Biochemist: A phenylalanine on a helix, near a cluster of tryptophans, marks this site on the Microbacteriaceae Activator of Hsp90 ATPase homologue 1/2-like C-terminal domain-containing protein.

The target sequence is: MTDDSLSLTVTSGTSVAAVWFALTDGRDGWWPELALEPEVGAAVRETWTEDGRERSADGHVTEAAPPNALGFVWQQATWPAPLHVRFVVEQAGGGSLVTVSEADFAQLPDGSVVRSAHEDGWAFHLTNLLAAASW

The starting nanobody, numbered sequentially, is: QGQLVESGGGLVQPGGSLRLSCADAGDSFGVATLAWYRQAPGKERELVARILALGTTRYADFVKGRFTISRDNAKSTLYLQMNSLKPEDTAMYYCAREDFTSLFSPPKTYWGQGTRVTVSA

Co-folded model of the target and the binder:
Amino acid sequence: MTDDSLSLTVTSGTSVAAVWFALTDGRDGWWPELALEPEVGAAVRETWTEDGRERSADGHVTEAAPPNALGFVWQQATWPAPLHVRFVVEQAGGGSLVTVSEADFAQLPDGSVVRSAHEDGWAFHLTNLLAAASW
Amino acid sequence: QGQLVESGGGLVQPGGSLRLSCADAGDSFGVATLAWYRQAPGKERELVARILALGTTRYADFVKGRFTISRDNAKSTLYLQMNSLKPEDTAMYYCAREDFTSLFSPPKTYWGQGTRVTVSA
């Protein structure tokens, strides 16, 4: 894997439509911290609490091609550049293949550290996406 | 929030094997990222192995193929099989559950109380 990007791919026994719903309209059920409407240009915001203070990463949707692709950028206010995220949901046999990628880590001071942490976080959230899709 | 309880530590000779277990009484075991950490006297706690909810495993470089992390979701139990043990593996071993609420924050880590592994002649 290059220092500039990460990519995780998983298979699901659920349909492309079910995964897409869980990723978009159903996301509040498993990832309420992320505010995102699947329309190009719509604001993206993830919030968390750190040391008793609310923090956020902010950006906007760059791609919304239901039911197959959702892309957005996001960054913390102190970062020199945003990261680019893309979800791809494809039919695979009787279910689906779900890929998340994130790129542009090389533009960050500690990009490799951020990429490693995000890889762990994406693995966690992909698991929750797949669980939510099987409702 | 459940409690993590480690077991399986003990005294073993160099080259020997131990299997550590970690029982999680919590309700989120199947979706959790789980890990083993260790802490030798006078050193900082360090990652040994991690297993993600999707099954991907990662190991610290010092493991060099000697340890295997696994999980049994039906029994809500995490395992660490340790083979070819060396004196430098002597440490308190901790089970951990790591929850991410955000891509940008450190995970919230829930720790067990630890189980001691001593490797000596």

Structural biologist: Every structure and binding outcome here comes from prediction rather than measurement.

Biochemist: The nanobody's Arg50, in CDR2, forms a salt bridge with target Asp120. Its Leu103, in CDR3, nestles among target Trp31, Trp74 and Trp122. How should Arg50Gly with Leu103Thr rank against the start?

Structural biologist: Below it, with no reliable pose predicted. Losing both charge and hydrophobic bulk probably costs too much.

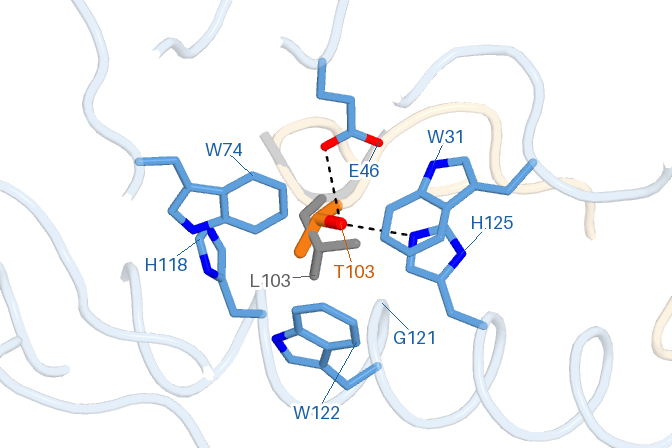
Leu103Thr near target Trp31, Trp74 and Trp122, with the old side chain gray, the new orange and target residues blue. Throughout, dashed lines are the polar contacts of just the one model drawn; the text follows the consensus of the predictions, so the two can differ.

Biochemist: Ser105 in CDR3 rests on target Trp48. Is Arg50Pro with Ser105Thr a stronger binder?

Structural biologist: No, it is predicted to be weaker, and its placement is uncertain. Proline removes the charge and may distort the backbone.

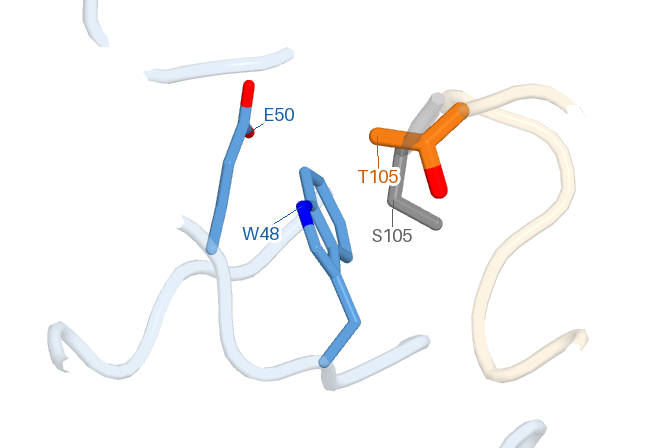
Ser105Thr beside target Trp48 and Glu50.

Biochemist: In CDR3, Phe100 lies against target Asp120, Gly121 and that helical phenylalanine, Phe124, while Thr101 grazes target His125. Should I expect Phe100Asn with Thr101Ala to boost binding?

Structural biologist: No, expect a decline. No convincing pose emerges, perhaps because the ring covering the helix is gone.

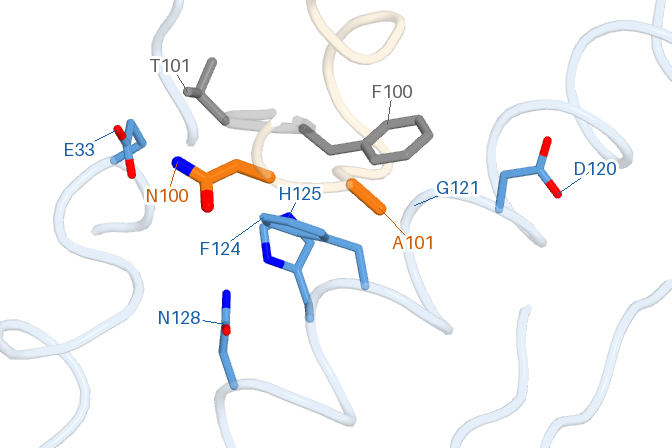
Phe100Asn and Thr101Ala, overlaid on the earlier pose, near target Gly121 and Phe124.

Biochemist: Leu52 in CDR2 touches target Ala123. Where does a candidate combining Arg50Gln, Leu52Ile and Leu103Arg rank?

Structural biologist: Below the start in the predictions, without a dependable pose. Arginine's charge plausibly suits the aromatic pocket poorly, though no mutation is isolated.

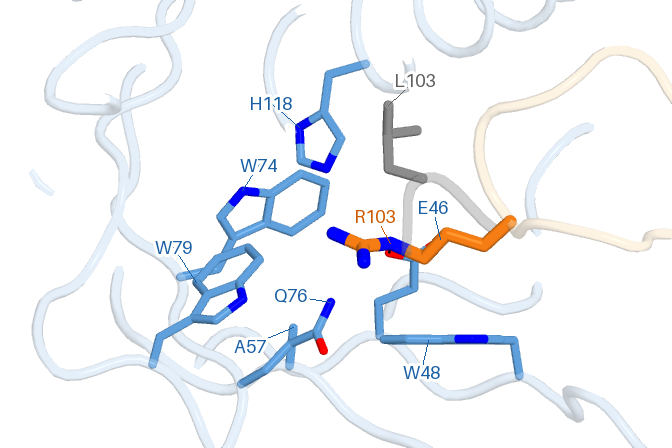
Leu103Arg with target Glu46, Trp74 and His118.

Biochemist: Val31 in CDR1 leans on target Thr127. Is Val31Thr stronger?

Structural biologist: No, it is modelled to bind about as well. The similarly sized threonine only brushes Thr127, suggesting that this contact matters little.

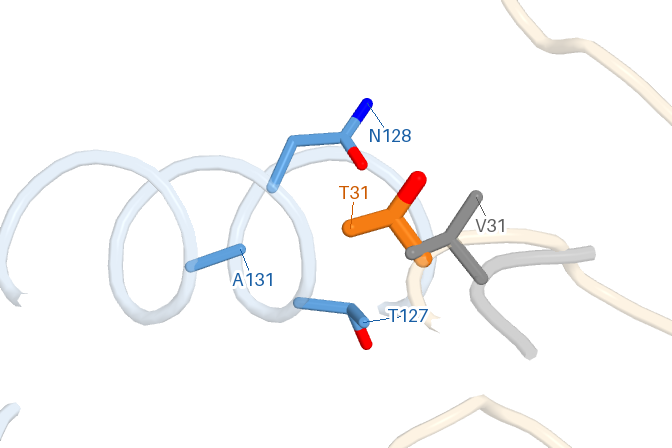
Val31Thr near target Thr127 and Asn128.

Biochemist: Leu54 in CDR2 contacts target Val10 and Thr127; Phe104 in CDR3 sits among target Trp48, Trp74 and Trp79. Should Leu54Ile with Phe104Gln help?

Structural biologist: No, expect no change. Isoleucine keeps Val10, and glutamine hydrogen-bonds to target Glu46, Gln76 and His118. Those bonds may offset the loss of aromatic packing and of binder Arg58's salt bridge.

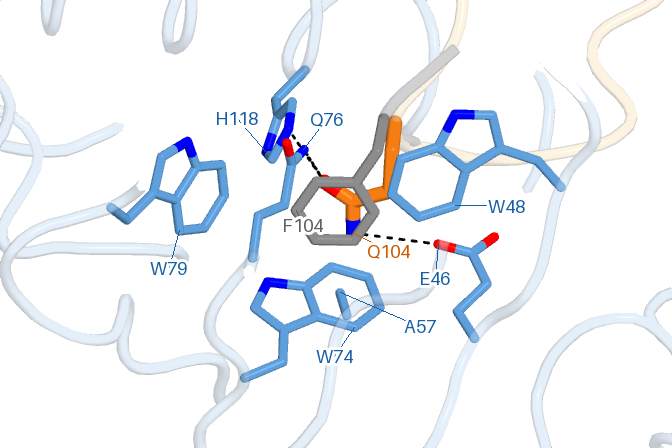
Phe104Gln among target Glu46, Gln76 and His118.

Biochemist: Binder Ala53 touches target Thr127, and binder Ser102 hydrogen-bonds to target Glu46. How do Ala53Gly, Ser102Asp and Leu103Tyr rank together?

Structural biologist: Below the start, with no trustworthy pose computed. Aspartate may repel Glu46, and tyrosine may overfill leucine's pocket.

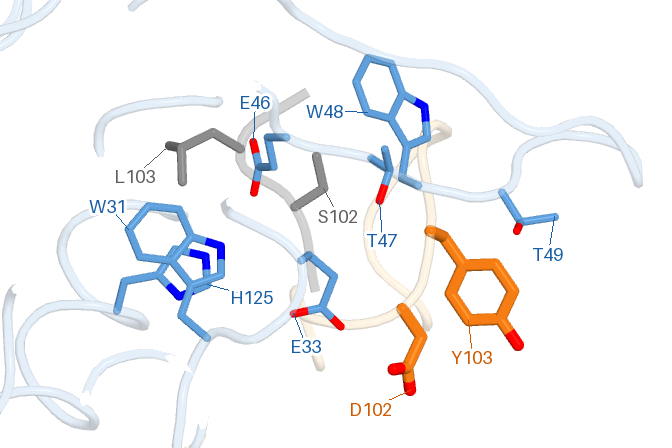
Leu103Tyr and Ser102Asp, overlaid on the earlier pose, near target Trp31 and Glu46.

Biochemist: Thr101Phe, Leu103Met and Ser105Gly change CDR3's light contact with target His125, its pocket leucine and its contact with target Trp48. Is that stronger?

Structural biologist: Yes, it is predicted to be stronger and becomes the incumbent. Methionine keeps the pocket contacts, perhaps fitting more flexibly, while phenylalanine and glycine only skim the target. Binder Phe104 gains a backbone hydrogen bond to target Glu46 as binder Ser102 loses its own bond there. No single mutation can take credit.

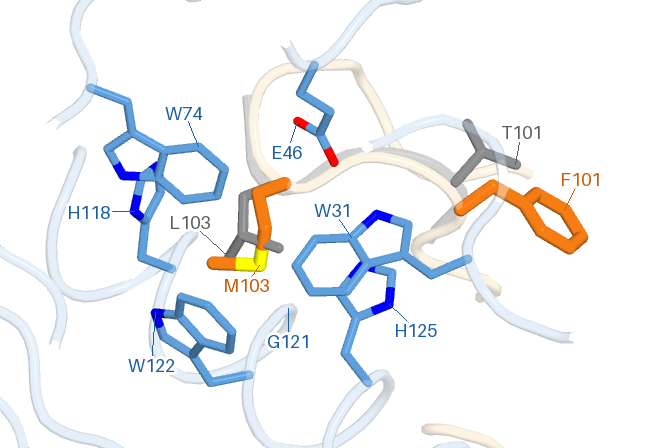
Leu103Met and Thr101Phe with target Trp31, Trp122 and His125.

Biochemist: Binder Arg50 now only grazes target Asp120, binder Leu52 meets Asp120 and Ala123, and binder Asp99 touches target Phe124. Should Arg50Tyr, Leu52Pro and Asp99Thr boost binding?

Structural biologist: No, expect a decline. Tyrosine hydrogen-bonds to Asp120 and threonine keeps Phe124, but proline loses contact and may strain CDR2.

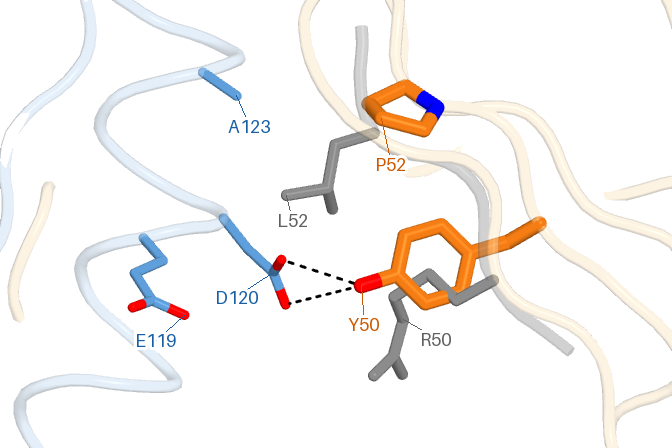
Arg50Tyr and Leu52Pro near target Asp120 and Ala123.

Biochemist: Arg58 in CDR2 forms salt bridges with target Glu119 and Asp120. Where does Arg58Tyr rank?

Structural biologist: Below the incumbent, by prediction. Tyrosine finds no lasting contact, suggesting that this acidic patch prefers a positive partner.

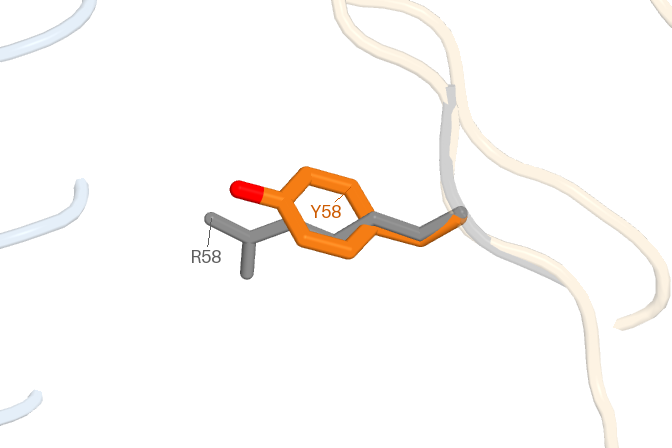
Arg58Tyr, with the old binder overlaid on the new pose.

Biochemist: Is Leu52Asn stronger, given that the leucine lies against target Asp120 and Ala123?

Structural biologist: Yes, it is predicted to be far stronger and is carried forward. Asparagine keeps both contacts and hydrogen-bonds to Asp120. An amide probably suits that carboxylate better than a hydrocarbon does.

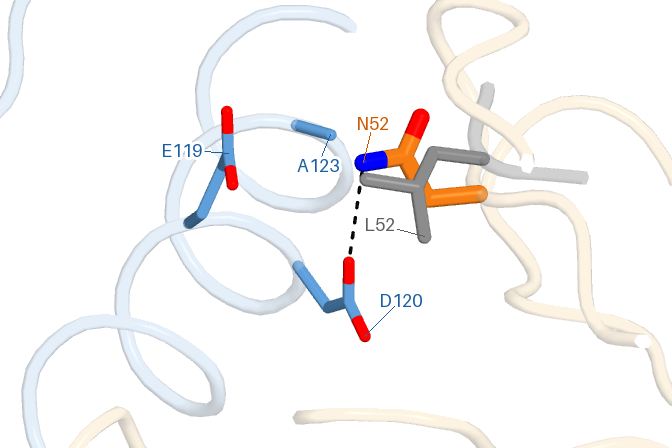
Leu52Asn beside target Asp120 and Ala123.

Biochemist: Binder Phe100 and Phe101 now both touch target Phe124 and make backbone hydrogen bonds to His125, while binder Phe104 sits among the tryptophans. Should Phe100Leu, Phe101Arg and Phe104Tyr help?

Structural biologist: No, expect weaker binding. Arginine pairs with target Glu33 and tyrosine hydrogen-bonds to target Trp74, but both His125 bonds vanish and helix packing shrinks, which probably outweighs those gains.

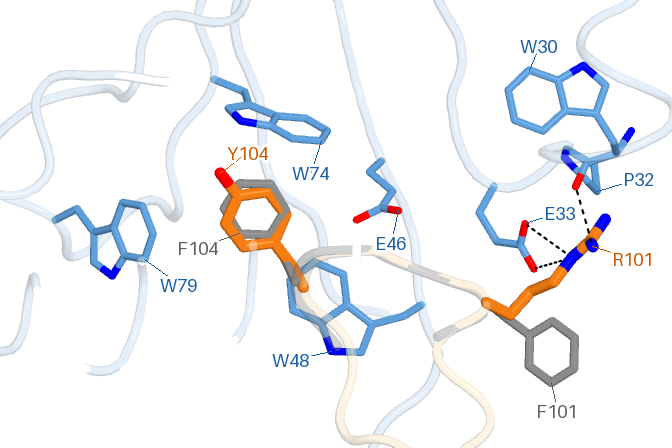
Phe104Tyr and Phe101Arg with target Glu33, Trp48 and Trp74.

Biochemist: Binder Ala53 now rests on target Ala123, along the helix that binder Phe100 covers. How does Ala53His with Phe100Leu rank?

Structural biologist: Far below the incumbent, as computed. Histidine hydrogen-bonds to target Thr127 and Ala123's backbone, but leucine loses target Gly121 and His125, and binder Arg50 loses its restored salt bridge. Histidine's bulk may displace CDR2, compounding the missing ring.

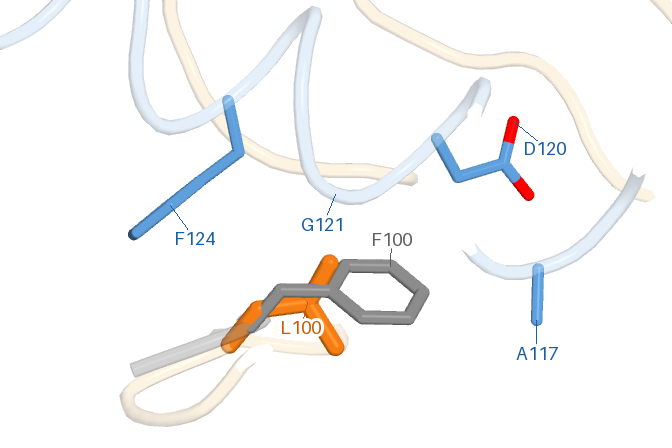
Phe100Leu near target Asp120, Gly121 and Phe124.

Biochemist: Binder Arg58 now engages target Ser116 and Glu119, and binder Ser102 touches target Glu33 and Glu46. Is Arg58His with Phe101Arg and Ser102Thr stronger?

Structural biologist: No, it is modelled as weaker. Threonine adds target Trp48, but histidine loses contact and arginine trades the helix for Glu33. Those losses likely dominate.

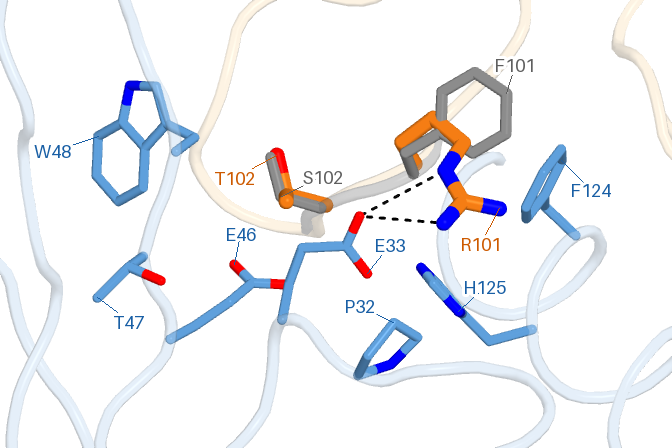
Phe101Arg and Ser102Thr with target Glu33, Trp48 and Phe124.

Biochemist: In CDR1, Gly30 skims target Thr127, while Val31 contacts it and target Phe124. Should Gly30Leu, Val31Gln and Phe101Tyr boost binding?

Structural biologist: No, expect no change. Leucine stays peripheral and tyrosine preserves phenylalanine's contacts. Glutamine adds a hydrogen bond to target Asn128; the contacts don't explain why that brings nothing.

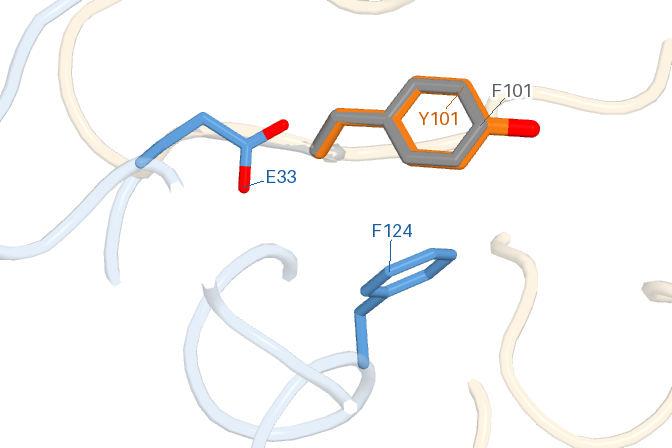
Phe101Tyr near target Glu33 and Phe124.

Biochemist: Thr56 in CDR2 scarcely reaches target Glu119, and binder Ser102 still meets target Glu33 and Glu46. Where does Thr56Ile with Ser102Thr rank?

Structural biologist: Above the incumbent in the predictions, so both are kept. Isoleucine settles against Glu119, threonine adds target Trp48, and binder Met103 gains a backbone hydrogen bond to target His118. Closer packing at either position could be responsible.

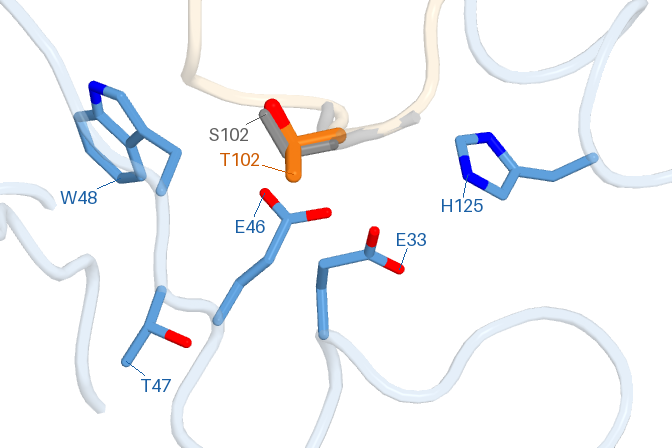
Ser102Thr beside target Glu33, Glu46 and Trp48.

Biochemist: Binder Phe101 still contacts target Phe124 and His125. Is Phe101Leu stronger?

Structural biologist: No, predicted binding is about the same, so the incumbent stays. Leucine keeps the packing and backbone bond, suggesting that a ring is optional here.

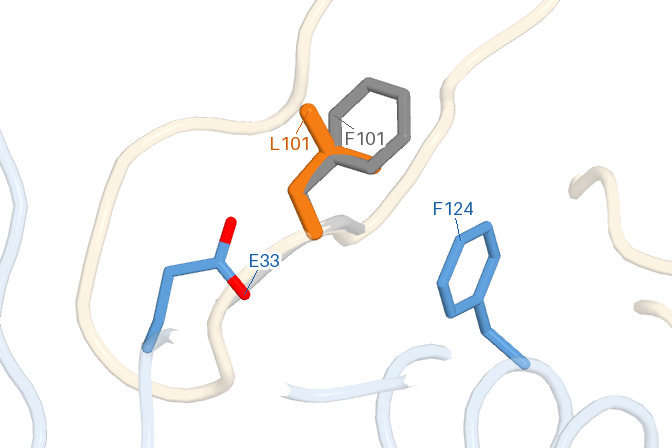
Phe101Leu near target Glu33 and Phe124.

Biochemist: Which candidate is best overall?

Structural biologist: The one carrying Leu52Asn, Thr56Ile, Thr101Phe, Ser102Thr, Leu103Met and Ser105Gly. It is predicted to bind far better than the start, with a confidently modelled interface.

Its sequence is: QGQLVESGGGLVQPGGSLRLSCADAGDSFGVATLAWYRQAPGKERELVARINALGITRYADFVKGRFTISRDNAKSTLYLQMNSLKPEDTAMYYCAREDFFTMFGPPKTYWGQGTRVTVSA

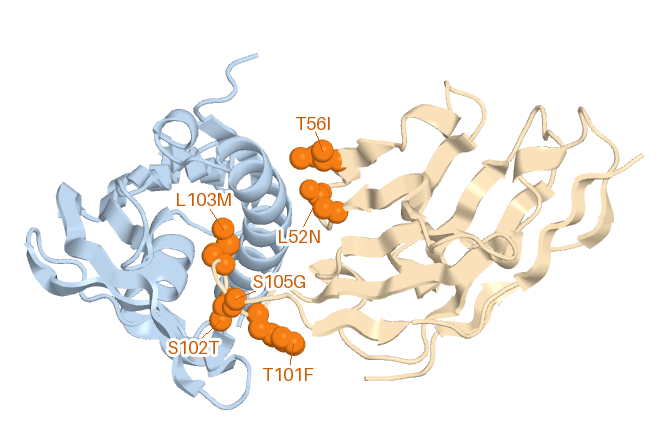
The final complex, with the target pale blue, the binder pale orange and side chains differing from the start as orange spheres.

Biochemist: What does this target want from a binder?

Structural biologist: The predictions favor polar CDR2 partners for the target's Glu119 and Asp120. Single mutations support asparagine at 52 and arginine at 58. Arginine at 50 also looks useful, although it is never changed alone.

In CDR3, they favor phenylalanine at 100 against the helix, an aromatic residue or leucine at 101 beside target Phe124, and methionine or leucine at 103 in the tryptophan pocket. Phenylalanine at 104 fills the neighboring hollow, where glutamine may also serve. Isoleucine at 56 and threonine at 102 add packing together.

They disfavor proline at 50 or 52, histidine at 53, leucine or asparagine at 100, charges at 101 through 103, and threonine or tyrosine at 103, though these warnings all come from combined mutations. New hydrogen bonds look most useful when the existing packing survives.